Shaping a nanobody against a VRR-NUC domain protein

This site on a VRR-NUC domain-containing protein from Rubrobacter calidifluminis poses a mixed chemical problem. A binder must cover aromatic and aliphatic side chains around an exposed strand while accommodating nearby acids and bases, which are costly to bury without partners. All structures and outcomes here are computed, so binding is predicted rather than measured.

Target sequence: MKNARVLREEYLRELDFSISEKNFTTRVKGIFRAAGWLTYHTWNSKHSDAGFPDLICVKDERIVAIELKVGRNRPTGHQRRWLEALARAGIETYVMWPRYEPEITKIAAGESSAREGKLEKR

Starting nanobody, numbered sequentially rather than by an antibody scheme: DVQLVESGGGLVQAGGSLGLSCAASGTDLRGHVVGWYRQAPGKQREMVATSRVNGRTNYADSAKGRFTISRDNAKNTVYLQMNSLKPEDTAVYYCNYRPAYDFDPEDGYWGQGTQVTVSS

Predicted structure:
Amino acid sequence: MKNARVLREEYLRELDFSISEKNFTTRVKGIFRAAGWLTYHTWNSKHSDAGFPDLICVKDERIVAIELKVGRNRPTGHQRRWLEALARAGIETYVMWPRYEPEITKIAAGESSAREGKLEKR
Amino acid sequence: DVQLVESGGGLVQAGGSLGLSCAASGTDLRGHVVGWYRQAPGKQREMVATSRVNGRTNYADSAKGRFTISRDNAKNTVYLQMNSLKPEDTAVYYCNYRPAYDFDPEDGYWGQGTQVTVSS
Repeated sequence: MKNARVLREEYLRELDFSISEKNFTTRVKGIFRAAGWLTYHTWNSKHSDAGFPDLICVKDERIVAIELKVGRNRPTGHQRRWLEALARAGIETYVMWPRYEPEITKIAAGESSAREGKLEKR
Repeated sequence: DVQLVESGGGLVQAGGSLGLSCAASGTDLRGHVVGWYRQAPGKQREMVATSRVNGRTNYADSAKGRFTISRDNAKNTVYLQMNSLKPEDTAVYYCNYRPAYDFDPEDGYWGQGTQVTVSS
């Protein structure tokens, strides 16, 4: 019988596979816009440098750069390089999967993520 | 190779204060979420405080008002000032550095820990 930590991780993985990246992007944009942010979705264009984050969100003096992922996908090397450079410049950066939607809502509202505050039992 | 070294732990009477520090080498404090976690015997490791490069901080309810996280990017060091200590604060305290974009502390680096013991 699997323990509760294993079952929770399986549930979180199912969340990550539950939506397409396109639909997840639309949902995240909606969350930020409903909270009063300007949002810019970068397009995959032959005229753009590789790896720039999917979303730039701006409100007041905050800029948040977001790379969106679904399933088991992880950021590419180009994407990580951009995120690291932006973070060093003081810009808030995130890589987000659907499991983090509650934290996305808190970030848009001006609060920290609740998952940063707890470790699951191992 | 990334190394995180905590210091400042020890024995203190209830109501006292301790300052913890965590010096990093092999990585840059900027671009990271840095934080303090603690683990008491028989309990799971829990967040105490985190800090982002943009100045945002987060505290566990048990730490709010008593503990202050700070960072010194030039010294590549993060600090935890602990005031009004209680016996319940007795634990091994760990620092953690992870990429700023990553929500999961298990994706980051951990120090070896420093013991804090608060006597009644």

What does R52M do in the binder's CDR2? Arg52 rests against target Tyr94 and forms a salt bridge with Glu116. Predicted affinity rises, and this becomes the best design so far. Met52 only grazes target Glu92, Tyr94 and Ser113, but framework residues gain contacts with target Glu116 and Lys118. Removing the long, charged side chain may let the nanobody settle more closely.

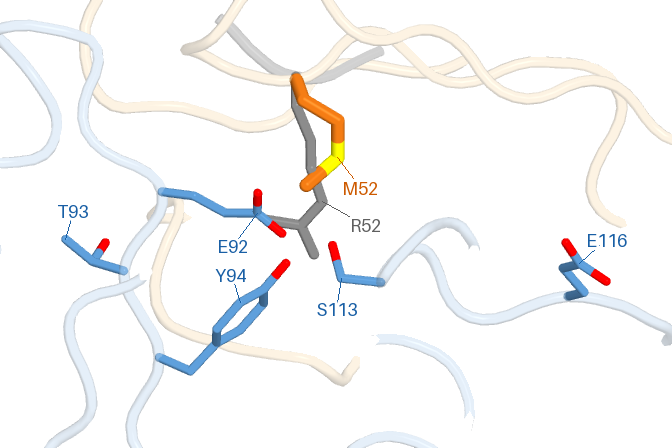
R52M beside target Glu92, Tyr94, Ser113 and Glu116, with the old side chain gray, the new one orange and target residues blue. Dashes in these pictures mark polar contacts in a single prediction; only those that persist from model to model count as bonds in the text.

How does V53L fare next door? Val53 sits against target Gly90. Predicted affinity falls sharply, and no reliable binding pose emerges. The longer leucine may not fit so near the target's backbone.

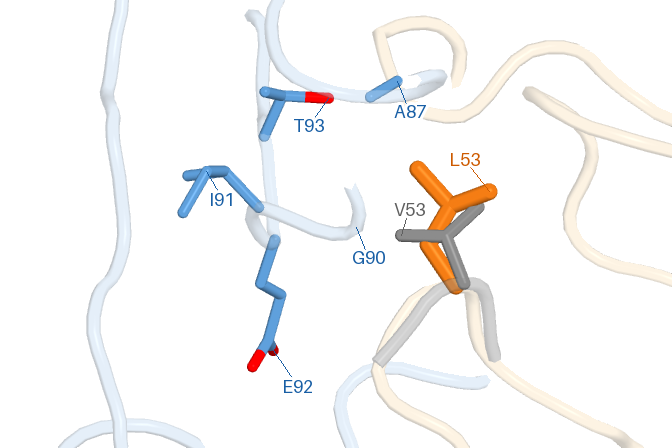
V53L overlaid on the earlier pose, near target Ala87, Gly90 and Glu92.

What about D28E+T50S+V53T? Asp28 in CDR1 forms a salt bridge with target Arg88, Thr50 brushes target Ala114, and Val53 meets Gly90. The combination is expected to reduce affinity and is dropped. Glu28 and Ser50 keep their predecessors' contacts, Thr53 leans on target Ala87, and binder Phe103 gains target Ser113. These contacts do not explain the loss.

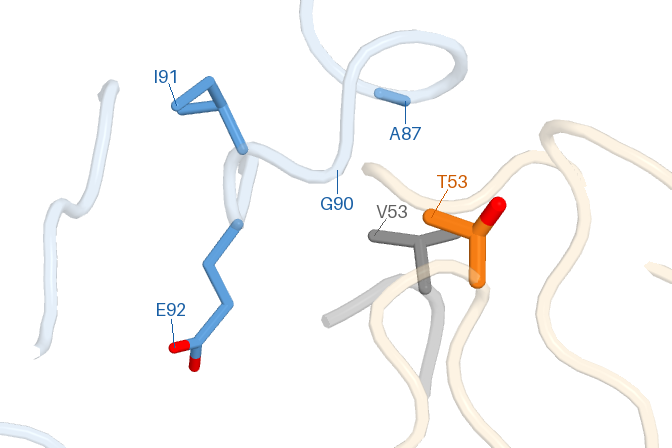
V53T with target Ala87, Gly90, Ile91 and Glu92.

How does the interface respond to N54D? Asn54 in CDR2 hydrogen-bonds to target Glu92. Predicted affinity falls steeply, leaving no dependable pose. Aspartate probably replaces a hydrogen-bond donor with a charge that repels the glutamate.

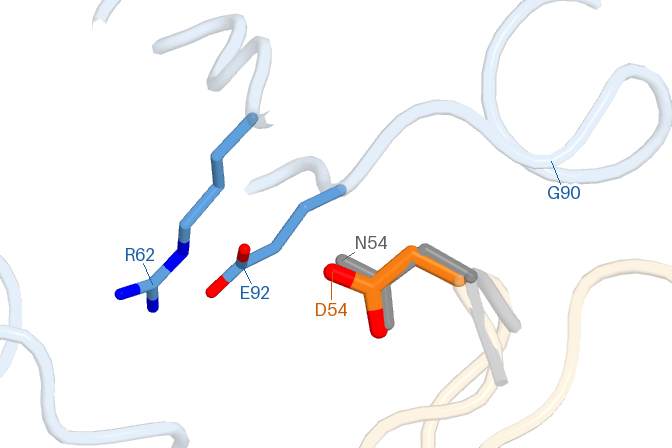
N54D near target Arg62, Gly90 and Glu92.

What does V53T do alone? Val53 still lies against target Gly90. Predicted affinity falls, so valine stays. Thr53 only skims target Ala87 and Gly90. Threonine is about valine's size, suggesting that a hydroxyl suits this spot less than a methyl does. This could also account for the earlier triple mutant's decline.

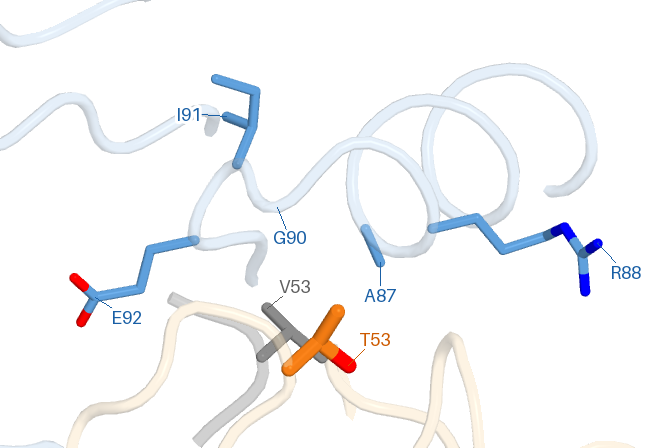
V53T among target Ala87, Arg88, Gly90 and Ile91.

And P105D, in CDR3? Pro105 nestles against target Arg115 and Leu119. This is expected to reduce affinity greatly, and the mutant's placement is uncertain. Although aspartate might pair with the arginine, it likely offers the leucine too little nonpolar surface.

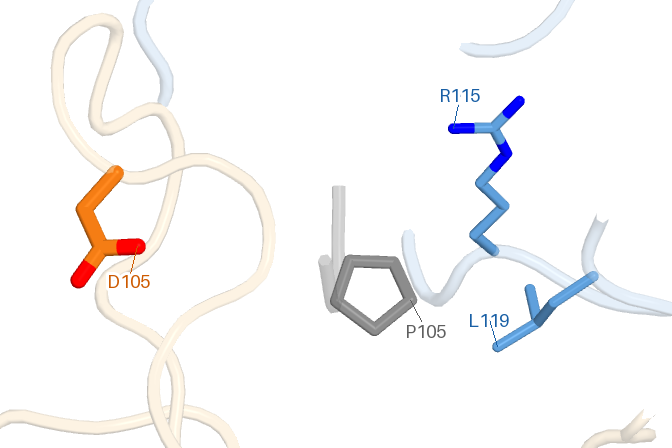
P105D overlaid on the earlier pose, with target Arg115 and Leu119.

What follows from N54K+N58Q+Y101M? Asn54 bonds to target Glu92, and Asn58 lightly touches target Ser112 and Ala114. Tyr101 in CDR3 covers target Leu83, Thr93, Tyr94 and Val95, with a backbone hydrogen bond to Val95. Predicted affinity falls a long way, with no trustworthy pose. Losing the broad aromatic contact is a plausible cause, but the three mutations cannot be separated.

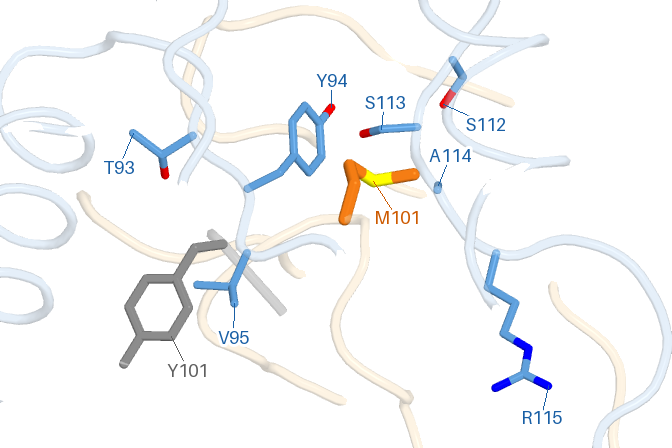
Y101M overlaid on the earlier pose, near target Thr93, Tyr94 and Val95.

What happens with M52Q? Met52 makes only glancing contact with target Glu92, Tyr94 and Ser113. The mutation is expected to enhance affinity and joins the best design so far. Gln52 lies against Glu92 and hydrogen-bonds to Tyr94 and Ser113. Binder Asn54 also closes on Glu92, although binder Arg56 loses its bond to the backbone of target Gly110. A neutral amide seems to satisfy these polar groups as methionine cannot, without arginine's bulk and charge.

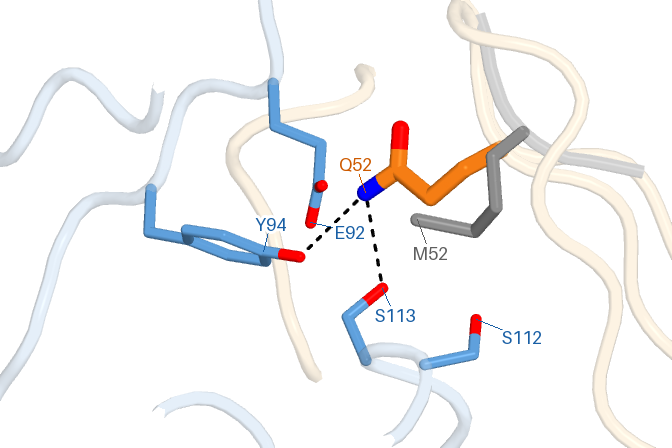
M52Q with target Glu92, Tyr94, Ser112 and Ser113.

How does R56H+F103L+P105Y compare? Arg56 presses against the like-charged target Arg62. Phe103 in CDR3 spans target Tyr94, Met96, Tyr100, Glu103 and Ile107, and Pro105 meets target Leu119. Predicted affinity falls, and the mutant is set aside. His56 contacts target Arg62 and Ser112, while Tyr105 contacts Arg115 and Leu119. Leu103 gains a backbone hydrogen bond to target Arg115 but keeps only Met96 and Tyr100 of its old partners, a retreat that may outweigh any gains.

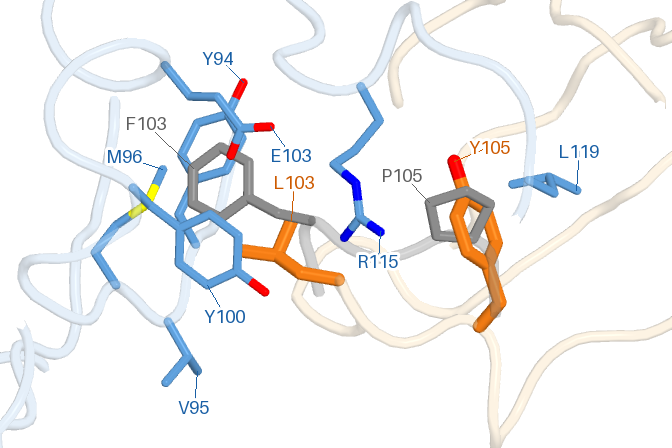
F103L and P105Y near target Met96, Tyr100, Arg115 and Leu119.

Where does R30Q+R56P+Y101F lead? Arg30 in CDR1 brushes target Arg88, Arg56 abuts target Arg62, and Tyr101 lies along the target strand at Thr93 to Val95. Predicted affinity falls heavily, and the pose is unresolved. Proline might distort CDR2, or the tyrosine hydroxyl might matter, but neither is tested alone.

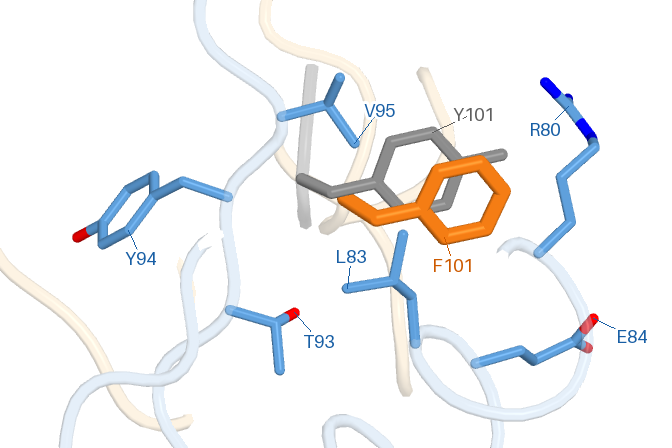
Y101F with target Leu83, Thr93, Tyr94 and Val95.

What comes of D28S+V53S+E106N? Asp28 pairs with target Arg88, Val53 now contacts target Ala87 and Gly90, and Glu106 grazes target Leu119 and Glu120. Together they are expected to reduce affinity severely, with no convincing pose. Giving up both a salt bridge and valine's nonpolar contact is a likely reason.

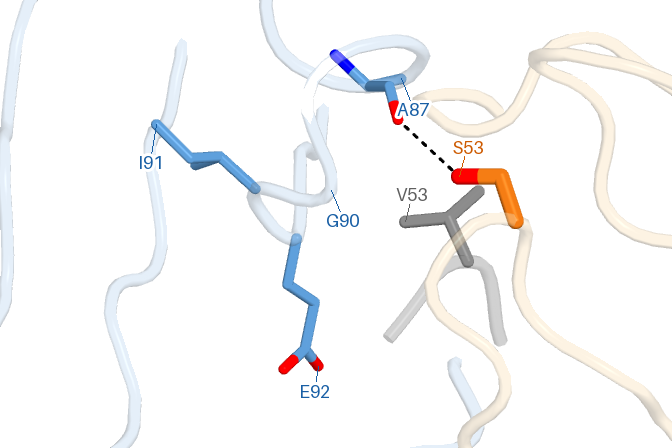
V53S beside target Ala87, Gly90, Ile91 and Glu92.

What is the effect of R30H+A100R+D104F? All three binder residues make light contact: Arg30 with target Arg88, Ala100 with target Ala87, Thr93 and Tyr94, and Asp104 with target Tyr100 and Arg115. Predicted affinity falls drastically, and the mutant cannot be placed reliably. Arginine may crowd the alanine's space, or phenylalanine may be unsuited to replacing the acid near Arg115.

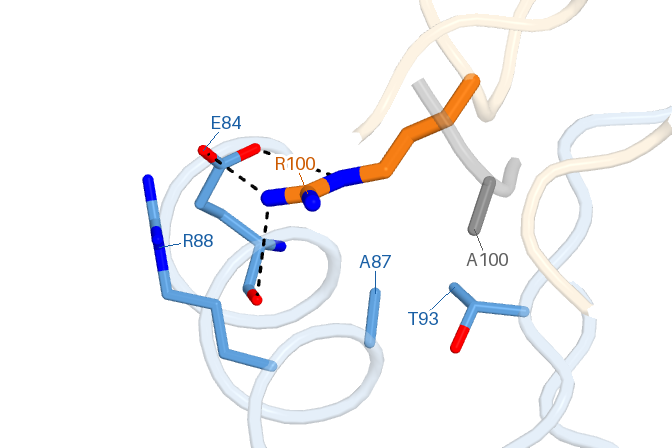
A100R near target Glu84, Ala87, Arg88 and Thr93.

How about G31R+N54D+R56Y? Gly31 in CDR1 skims target Ala87 and Arg88, Asn54 bonds to target Glu92, and Arg56 adjoins target Arg62. A large fall in affinity is predicted, without a credible pose. N54D did as much alone in an earlier design, so this says little about the other two mutations.

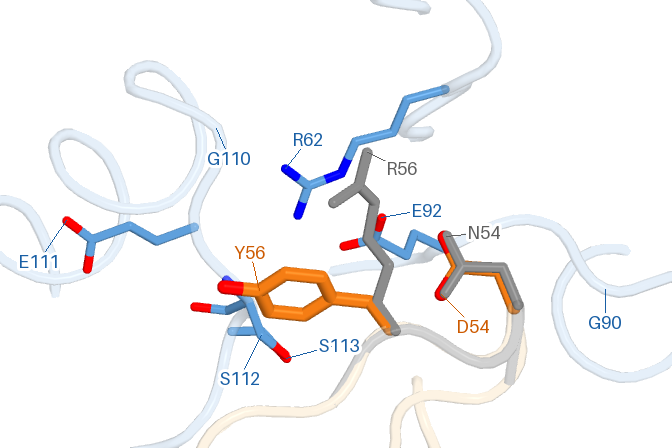
N54D and R56Y overlaid on the earlier pose, near target Arg62, Glu92 and Gly110.

What does T57A+D102S+D104E bring? Thr57 in CDR2 brushes target Ser112, Asp102 has no lasting target contact, and Asp104 just reaches target Tyr100 and Arg115. Predicted affinity rises sharply, and all three enter the best design so far. Ala57 and Ser102 add no contacts. Glu104 lies against both Tyr100 and Arg115, hydrogen-bonding to the first and forming a salt bridge with the second, while binder Arg56 regains its bond to target Gly110. Glutamate's extra methylene plausibly supplies the reach, though its share of the gain is not isolated.

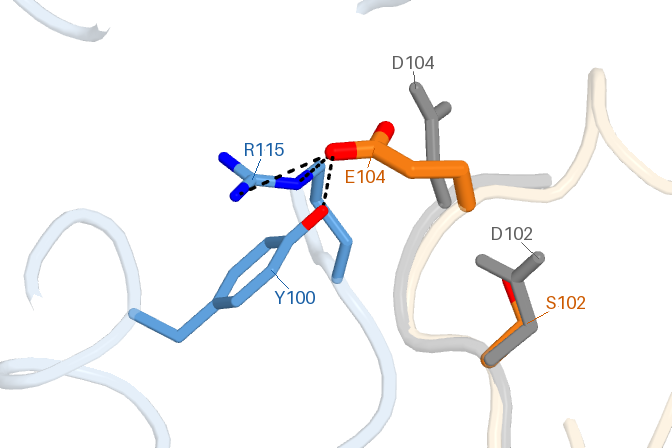
D104E and D102S with target Tyr100 and Arg115.

What does F103L do by itself? Phe103 covers target Tyr94, Met96, Tyr100, Glu103 and Ile107. It is expected to reduce affinity, so phenylalanine stays. Leu103 keeps the other partners but loses Ile107, and binder Thr50 loses contact with target Ala114. The smaller side chain apparently underfills this patch.

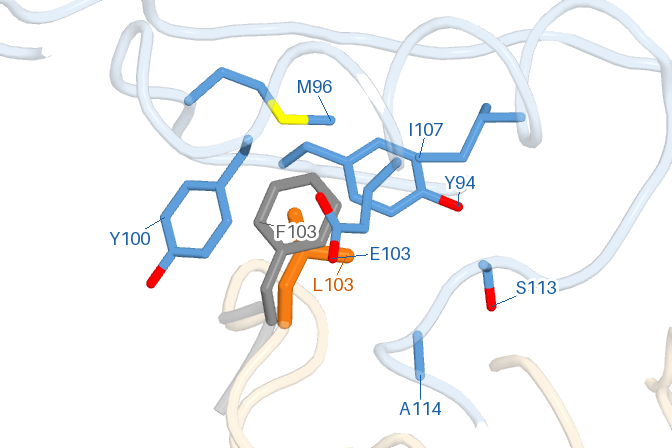
F103L among target Tyr94, Met96, Tyr100, Glu103 and Ile107.

The best design overall carries R52Q+T57A+D102S+D104E. Its predicted affinity is far above that of the start, and its interface is modelled with confidence.

Final nanobody: DVQLVESGGGLVQAGGSLGLSCAASGTDLRGHVVGWYRQAPGKQREMVATSQVNGRANYADSAKGRFTISRDNAKNTVYLQMNSLKPEDTAVYYCNYRPAYSFEPEDGYWGQGTQVTVSS

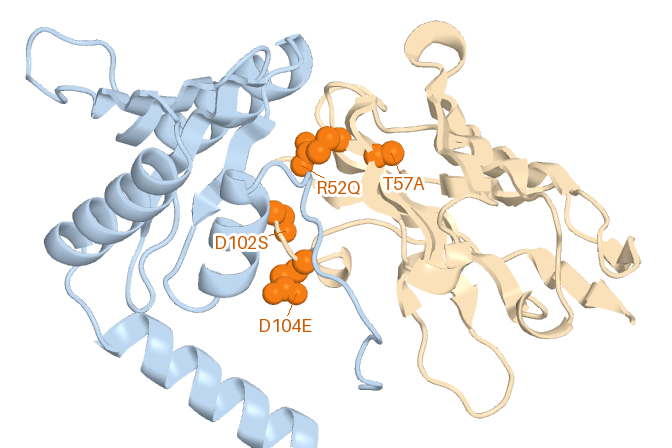
The final complex, with the target pale blue, the binder pale orange and side chains that differ from the start as orange spheres.

So what does this target want from a binder? The predictions favor a CDR3 that lays Tyr101 along the target strand at Thr93 to Val95 and fills the patch around target Met96 and Ile107 with Phe103. Beside these, they favor a long acid at binder position 104 for target Tyr100 and Arg115. In CDR2, they favor neutral amides at 52 and 54 facing target Glu92, with compact, nonpolar valine at 53. Binder Asp28 and Glu106 pair with target Arg88 and Arg122, while Pro105 and the framework's Tyr37, Arg45 and Trp110 surround target Leu119.

The predictions disfavor aspartate at binder positions 54 and 105, a longer or more polar side chain at 53, and leucine at 103. Mutations at Tyr101 appear only in combinations, so the case for keeping it rests mainly on its extensive modelled contacts.